Nanobody variants against a Bacillaceae post-transcriptional regulator

The starting design was a nanobody (VHH) modelled against a mostly helical surface of a post-transcriptional regulator from Bacillaceae. Every structure and every effect on binding described here was computed, not measured.

Target sequence, possibly one domain of the protein: MEQAVSRTSRRLVEPAMRSKMEEFRLFGYEEVTEEIVWQFLQQKKWKNRKIEELKLYELVNDILAVKISEVMNFMTIEVFKNDRSKKGLEDISDLL

Starting nanobody: QWQLVESGGGLVQAGGSLRLSCTASGFTYSIYVMGWYRQTAGNEREWVALIILGRLTHYADSVKGRFTISRDNAKNTVYLQMNSLKPEDTAVYYCTAYTVKSSFRHHQYWGQGTPVTVSS

The two are predicted to dock like this:
Amino acid sequence: MEQAVSRTSRRLVEPAMRSKMEEFRLFGYEEVTEEIVWQFLQQKKWKNRKIEELKLYELVNDILAVKISEVMNFMTIEVFKNDRSKKGLEDISDLL
Amino acid sequence: QWQLVESGGGLVQAGGSLRLSCTASGFTYSIYVMGWYRQTAGNEREWVALIILGRLTHYADSVKGRFTISRDNAKNTVYLQMNSLKPEDTAVYYCTAYTVKSSFRHHQYWGQGTPVTVSS
């Protein structure tokens, strides 16, 4: 999984990722990095697929379609997965 | 070496207010989530409030409307304004931070805790 995106594929889609990062920055989300967005894509969008099997246009489309709400939801869920308190999971059940 | 330094705890009467602070320093990776948990004697640590990407806030139902979390990005500091305090809010309050150390791993860090006592 950590090597699911080749260096070549990552270079080819970098303009799309840069465009997404500029979009997030324009709306004031400067804390969002490419690393967070890559983790969201690999763990949510591409979870059951090898990245090398995706066509270039599929990678680009998925990157450009990332919404900040999806990234925030992903981070929220990851926080509460590490929390063994049932109350925490109940409090965010609408995000699951 | 990383640090999470809490302050602002203490003794307060029911109905009173306290403001907790937690300053993060020495982190190699970006902090994407900061927040507060609390723990009473004999119980598991429970979440209180989180701030995600400096913007999205979440609150436990027991504190909604009474507590406000905020972050000062310039100081890398998170605050918890606690109003209308109740004896049930008595706990040790822990600051927490989340970073992404590698492509797939989130790491959670904890402060030392700051005691809050709410007397009736």
């Amino acid at each position: 999984m950590e090597q699911a995106v080749s260096r070549t594929s990552r270079r080819l889609v970098e303009p799309a990722m840069r465009s997404k990062m500029e979009e997030f920055r324009l709306f004031g989300y400067e804390e969002v990095t490419e690393e967070i967005v890559w983790q969201f894509l690999q763990q949510k969008k591409w979870k059951n697929r090898k990245i090398e099997e995706l066509k270039l246009y599929e990678l680009v489309n998925d990157i450009l379609a990332v919404k900040i709400s999806e990234v925030m939801n992903f981070m929220t869920i990851e926080v509460f997965k590490n929390d063994r308190s049932k109350k925490g999971l109940e409090d965010i059940s609408d995000l699951l | 070496q990383w640090q999470l330094v809490e302050s602002g705890g203490g003794l307060v009467q029911a109905g009173g207010s306290l403001r907790l602070s937690c300053t993060a320093s020495g982190f190699t990776y970006s902090i994407y989530v900061m927040g507060w948990y609390r723990q009473t004697a004999g119980n598991e640590r429970e979440w209180v409030a989180l701030i995600i990407l400096g913007r999205l806030t979440h609150y436990a139902d027991s504190v909604k409307g009474r507590f406000t979390i905020s972050r000062d990005n310039a100081k890398n500091t998170v605050y918890l304004q606690m109003n209308s305090l109740k004896p049930e809010d008595t706990a040790v309050y822990y600051c927490t931070a989340y970073t992404v150390k590698s492509s797939f791993r989130h790491h959670q860090y904890w402060g030392q805790g700051t005691p809050v006592t709410v007397s009736s």

Numbering is sequential along each chain rather than by an antibody scheme, and all substitutions were in the nanobody.

At the start, CDR2 lay across the target's Met72, Met75, Thr76, Val79 and Phe80, and reached the target loop from Gly28 to Val32. CDR1 met target Ile36, Met75 and Val79, while CDR3 touched target Glu78 and Val79. The framework also took part, with Trp47 against target Phe80, Gly88 and Asp91, and Tyr37 against target Asp83.

1. Leu50→Ser changed a CDR2 residue that rested against target Val79 and Phe80. Predicted binding was weaker than for the starting design, which was kept. The variant could not be placed reliably on the target. A small, polar serine probably cannot cover these two hydrophobic side chains as leucine did.

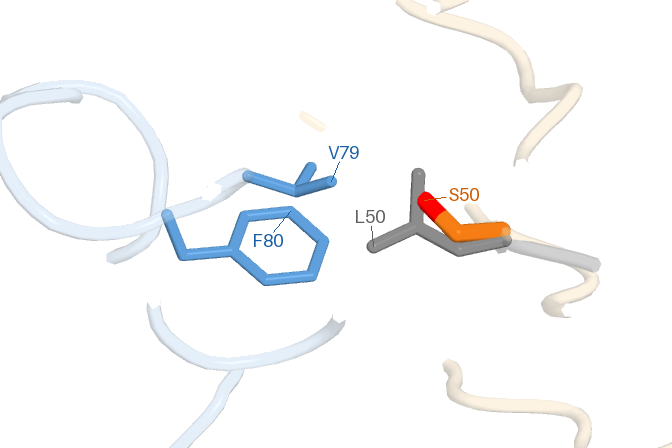
Leu50→Ser beside target Val79 and Phe80, with the old side chain in gray, the new one in orange and target residues in blue. The close-ups each come from a single predicted structure, whose polar contacts are dashed; only those that persist from model to model count as bonds in the text.

2. Ser30→Pro replaced a CDR1 residue that had no consistent contact with the target. The modelled interaction got stronger, and this variant became the best design so far. Pro30 lay against target Glu31, while the nanobody's Ile52 lost contact with target Thr76. Proline restricts the backbone, so it may have steadied the loop as well as adding a contact.

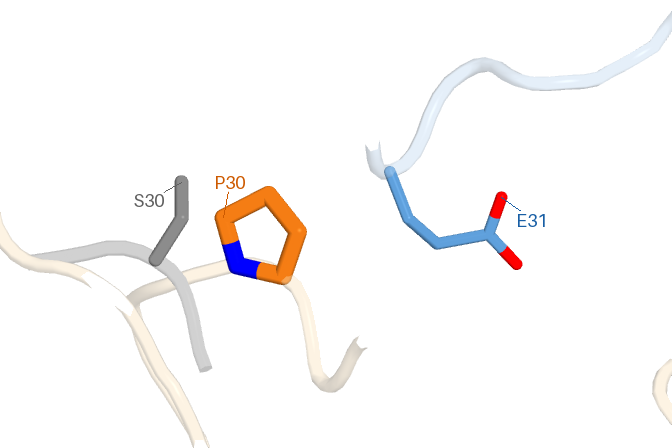
Ser30→Pro with target Glu31.

3. Ile52→Met altered a CDR2 side chain that sat on target Met72 and Met75. The variant was predicted to bind far worse and was set aside. No dependable pose emerged. Both residues are hydrophobic, so the site seems to favor isoleucine's compact, branched shape over a longer, flexible chain.

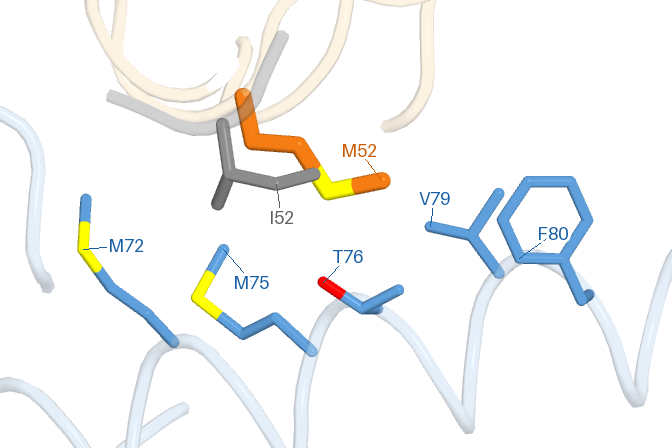
Ile52→Met among target Met72, Met75, Thr76, Val79 and Phe80.

4. Pro30→Leu exchanged the proline lying against target Glu31. Predicted binding was much weaker, so proline stayed. The variant's position on the target was uncertain, but the result suggests that proline offered ring shape or rigidity more than nonpolar surface alone.

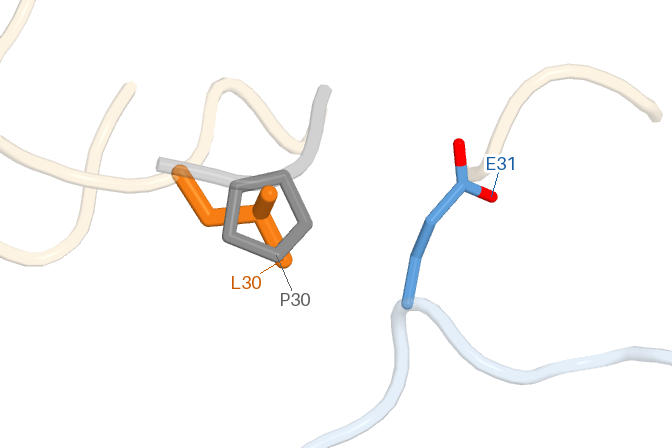
Pro30→Leu next to target Glu31.

5. Leu56→Ala shortened a CDR2 residue in contact with target Met72. The substitution was expected to reduce affinity and was not kept. There was no reliable model of the complex, though alanine's single methyl group was probably too short to cover the methionine.

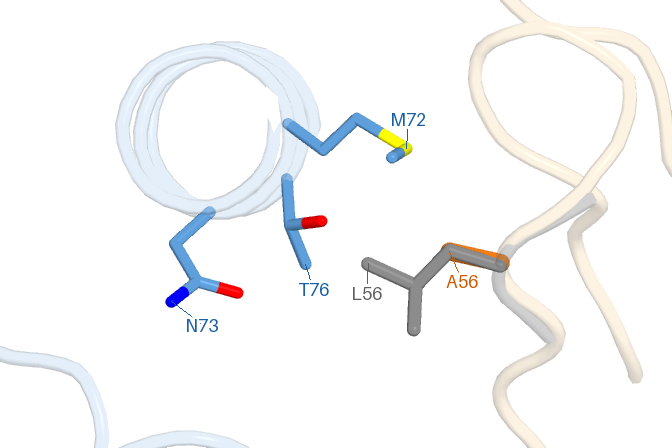
Leu56→Ala laid onto the earlier design's pose, with target Met72, Asn73 and Thr76.

6. Phe104→Gly removed a CDR3 ring that touched target Glu35, Ile36 and Gln39. This variant was predicted to bind better and became the best design so far. The Gly104 backbone and the nanobody's His106 both formed hydrogen bonds to target Gln39, while its Val100 left target Ile36. Losing the ring may have let the loop settle where polar groups could pair. A side chain that touches the target is not necessarily helping.

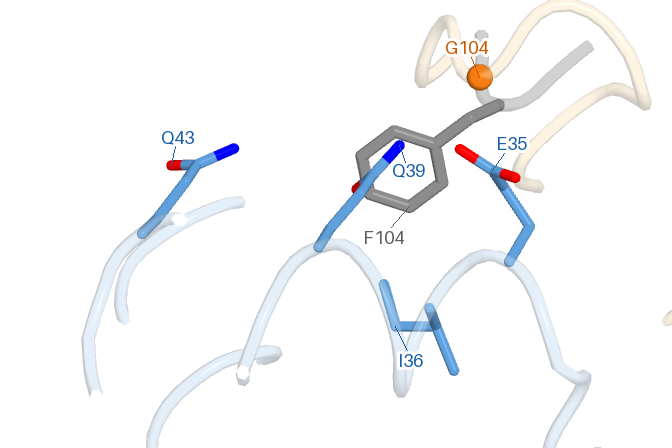
Phe104→Gly with target Glu35, Ile36, Gln39 and Gln43.

7. Ile52→Met and Leu53→Phe were made together in CDR2. Both old residues touched target Met72 and Met75, and Leu53 also reached target Tyr29, Glu31, Val32 and Ile68. The modelled interaction got much weaker, and the pair was dropped. Met52 lay on target Thr76 and Val79 instead of the methionines, and Phe53 lacked the contacts with target Tyr29 and Ile68. Given variant 3, Met52 could account for much of the loss.

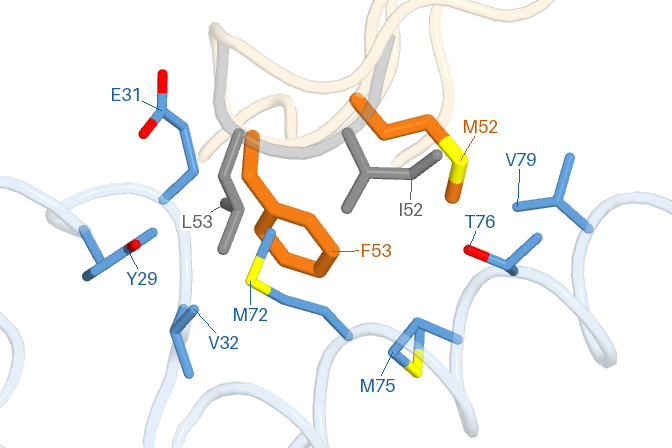
Ile52→Met and Leu53→Phe with target Tyr29, Glu31, Val32, Met72, Met75, Thr76 and Val79.

8. Leu53→Ile moved a branch point in the side chain lodged between the target's Tyr29 loop and its Ile68, Met72 and Met75. This was expected to reduce affinity sharply, and leucine remained. Ile53 kept most of those partners but missed target Met75, and the nanobody's Trp47, Leu50 and Ile52 also lost contacts. Branching nearer the backbone may have disturbed how the whole loop sat.

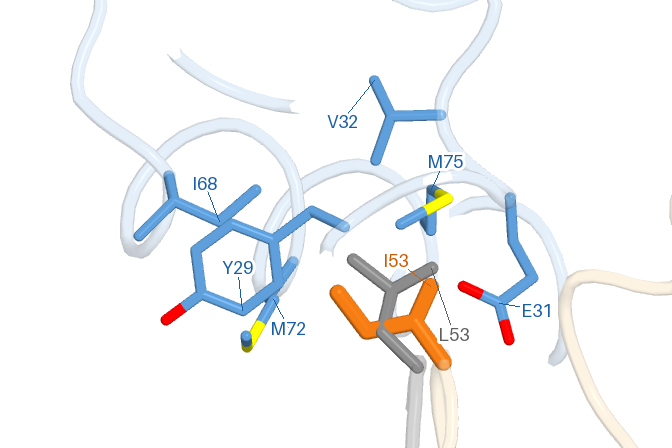
Leu53→Ile among target Tyr29, Glu31, Val32, Ile68, Met72 and Met75.

9. Leu50→Trp and Tyr98→Met changed a CDR2 residue on target Val79 and Phe80 and a CDR3 residue on the same valine. Predicted binding was far weaker, and neither was retained. Both new residues kept those partners and Trp50 reached target Asp83, but the nanobody shifted, taking its Pro30 off target Glu31. Tryptophan's bulk is a plausible cause, although neither substitution was tested alone.

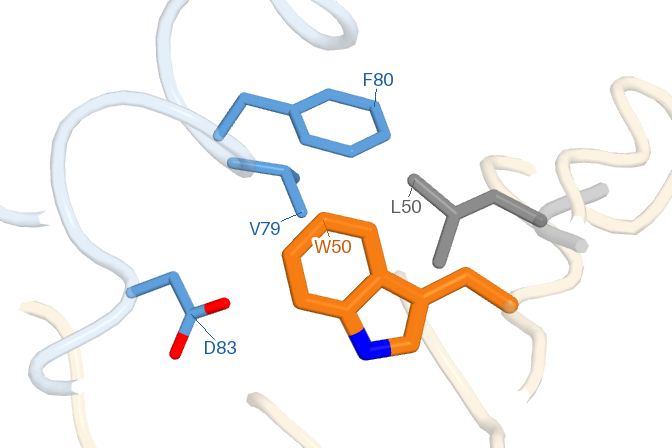
Leu50→Trp with target Val79, Phe80 and Asp83.

10. Val33→Ala trimmed a CDR1 residue resting on target Val79, and Lys101→His replaced a CDR3 residue that only grazed target Glu35. Together they were expected to enhance affinity greatly, and both passed into the best design so far. Ala33 and His101 merely brushed those same partners. Elsewhere, the nanobody's Tyr32 and His106 gained contact with target Ile36 and its His58 with target Ile92, while its Leu53 left target Tyr29. The benefit may have come from neighbors settling more closely, and cannot be assigned to either substitution.

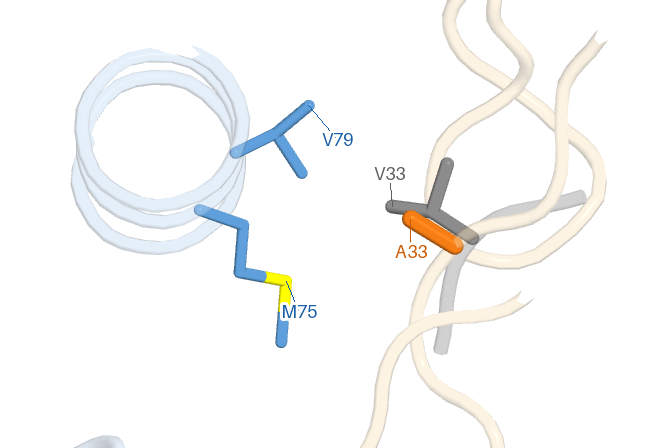
Val33→Ala beside target Met75 and Val79.

11. Ser102→Arg put a positive charge at a CDR3 position in slight contact with target Glu35. Predicted binding was about the same, so serine was kept. Arginine also only skimmed the glutamate and formed no salt bridge, suggesting that an opposite charge adds little unless it is positioned to pair.

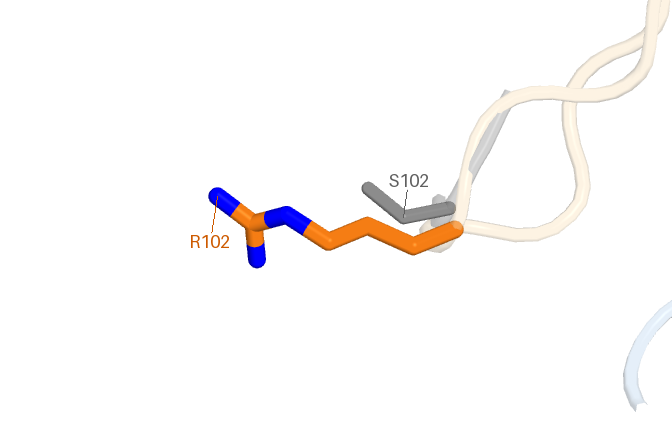
Ser102→Arg, with no target residue close enough to be drawn.

12. Ile31→His and Tyr32→Arg changed adjacent CDR1 residues, the first scarcely touching target Glu31 and the second lying on target Ile36 and Met75. The variant was predicted to bind much worse and was discarded. It had no well-defined pose. Replacing an aromatic ring with a charged group on a hydrophobic patch is a likely reason, though His31 may have contributed.

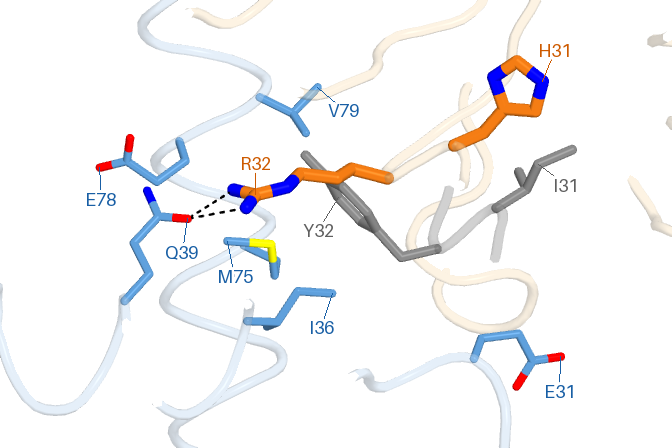
Ile31→His and Tyr32→Arg with target Glu31, Ile36, Gln39, Met75, Glu78 and Val79.

13. Ile52→Thr and Arg55→Ser replaced the isoleucine on target Met72 and Met75 and a CDR2 arginine that lay against target Tyr29 and hydrogen-bonded to it. The modelled interaction became far weaker, so neither went forward. The complex could not be modelled with confidence. Threonine offers less hydrophobic surface and serine lacks arginine's reach, so either or both could be responsible.

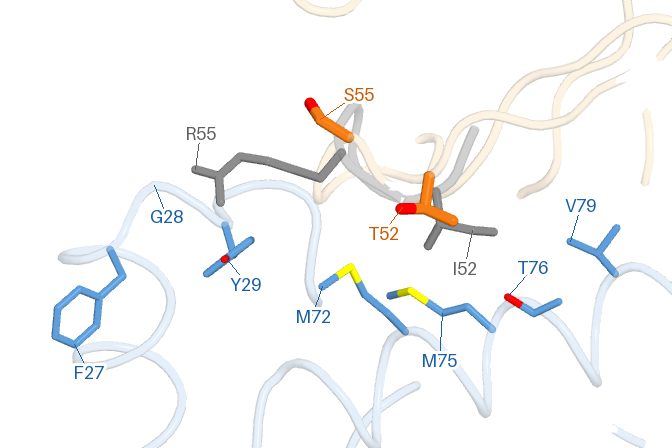
Ile52→Thr and Arg55→Ser laid onto the earlier design's pose, with target residues including Tyr29, Met72 and Met75.

14. Leu56→Val placed a smaller branched residue at the position touching target Met72. Expected affinity was essentially unchanged, and leucine stayed. Val56 still reached the methionine. Read alongside variant 5, this suggests that the position needs some hydrophobic bulk but is tolerant about shape.

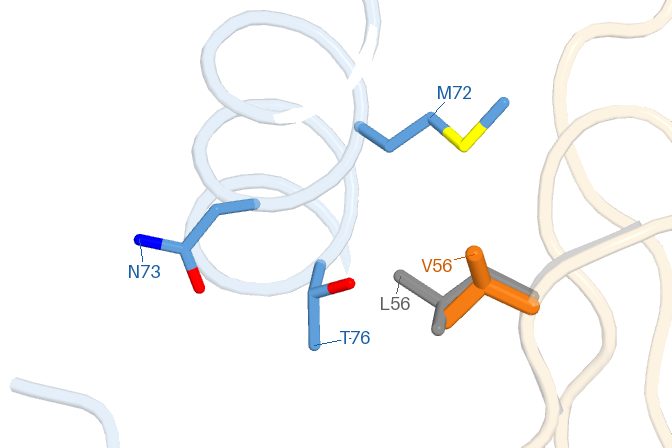
Leu56→Val with target Met72, Asn73 and Thr76.

15. Tyr98→Ile swapped the ring resting on target Val79 for an aliphatic side chain. The variant was predicted to bind about as well as the best design so far and was not adopted. Ile98 maintained the contact, which apparently does not require an aromatic ring.

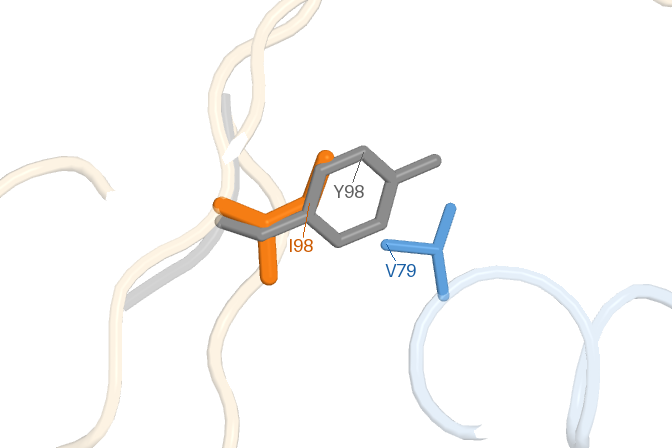
Tyr98→Ile next to target Val79.

16. Pro30→Asp and Tyr59→Glu introduced two negative charges. The proline had touched target Glu31 and Thr33, while the CDR2 tyrosine had only grazed target Asp91. Predicted binding was weaker, and both were left behind. Asp30 hydrogen-bonded to target Thr33 and touched target Ile36, Glu59 found no regular partner, and the nanobody's Leu53 lost target Glu31, Ile68 and Met75. That lost packing, or repulsion from the acidic target surface, may have outweighed the new bond.

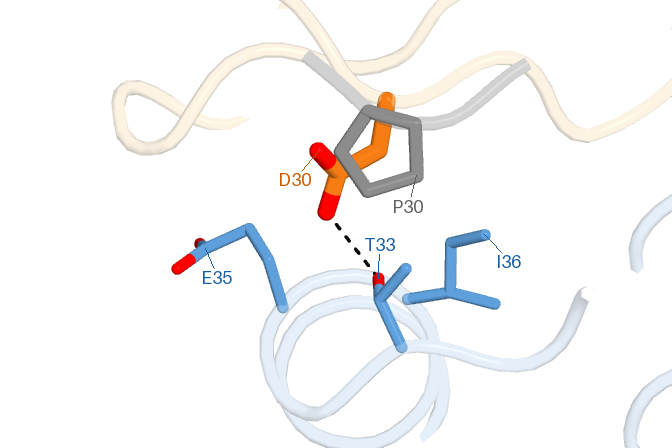
Pro30→Asp with target Thr33, Glu35 and Ile36, the earlier nanobody laid onto the new pose.

17. Tyr98→Phe removed the hydroxyl from the ring on target Val79. The modelled interaction held about level, and tyrosine was retained. Phe98 lay on the same valine, implying, as isoleucine did, that nonpolar contact is sufficient here.

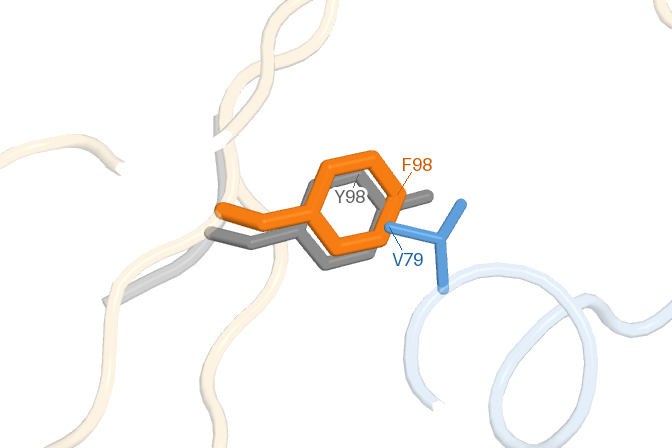
Tyr98→Phe beside target Val79.

18. Leu53→Phe, this time alone, enlarged the residue touching target Glu31, Val32, Ile68, Met72 and Met75. The variant was predicted to bind worse, so leucine stayed. Phe53 kept all those partners and added target Tyr29 and Val71, while the nanobody's His58 lost target Ile92 and its His106 lost target Ile36. Other contacts were gained, so the contacts do not clearly explain the result. The ring may have fitted the pocket less comfortably.

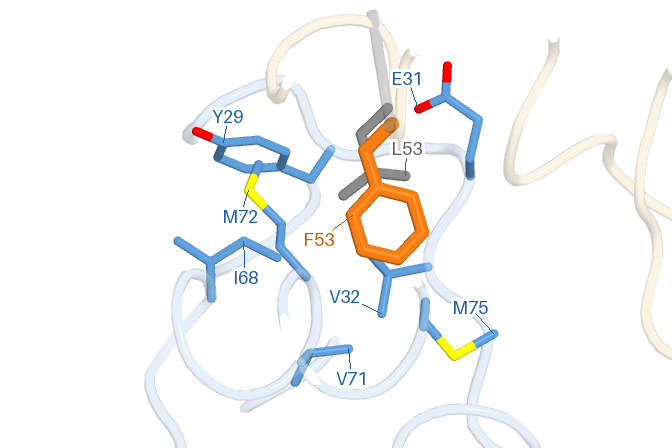
Leu53→Phe among target Tyr29, Glu31, Val32, Ile68, Val71, Met72 and Met75.

19. Ile31→Val shortened a CDR1 residue in marginal contact with target Glu31. Predicted binding hardly moved, and isoleucine was kept. Valine touched the glutamate just as lightly, so the missing carbon probably had little role at the interface.

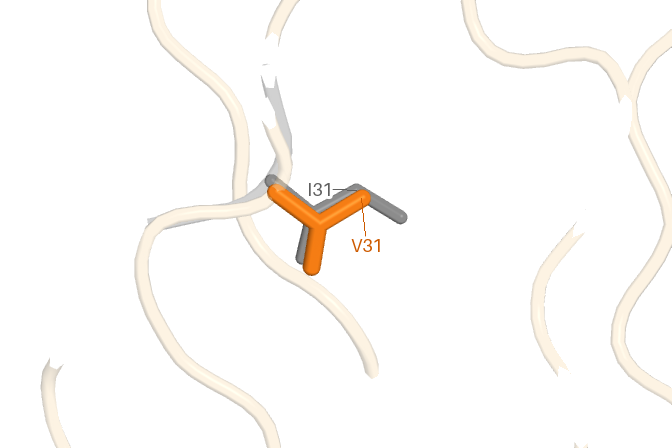
Ile31→Val, with no target residue near enough to be shown.

The best design overall was variant 10, carrying Ser30→Pro, Val33→Ala, Lys101→His and Phe104→Gly. It was predicted to bind far better than the starting design, and its interface was modelled with confidence.

Final nanobody: QWQLVESGGGLVQAGGSLRLSCTASGFTYPIYAMGWYRQTAGNEREWVALIILGRLTHYADSVKGRFTISRDNAKNTVYLQMNSLKPEDTAVYYCTAYTVHSSGRHHQYWGQGTPVTVSS

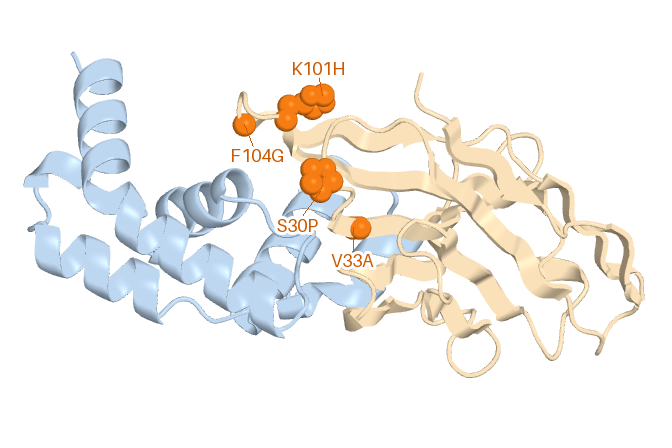
The final complex, with the target in pale blue, the nanobody in pale orange and the side chains that differ from the start as orange spheres.

Against this target, the predictions favor a CDR2 with medium-sized aliphatic side chains: Leu50 on target Val79 and Phe80, Ile52 on target Met72 and Met75, and Leu53 between those methionines and target Glu31, Val32 and Ile68. Shape mattered at nanobody positions 52 and 53, where even hydrophobic replacements weakened predicted binding. Its position 56 accepted leucine or valine, and its position 98 tyrosine, phenylalanine or isoleucine.

Around this core, the predictions favor a nanobody with rigid Pro30, Gly104 with its backbone bonded to target Gln39, and Ala33 together with His101. The final model also had Tyr32 on target Ile36 and Met75 and Arg55 bonded to target Tyr29, each changed only as part of a pair. The nanobody's Tyr37, Trp47, His58 and His106 made further contacts, and its Arg71 formed a salt bridge with target Glu31, but none of these was varied.

The predictions argue against shrinking the nanobody's Leu50 to serine or Leu56 to alanine, reshaping its Ile52 or Leu53, and replacing its Pro30 with leucine. Less certainly, since the evidence came from paired substitutions, they also discourage a bulky ring at its position 50 and charged side chains at its positions 30 and 32.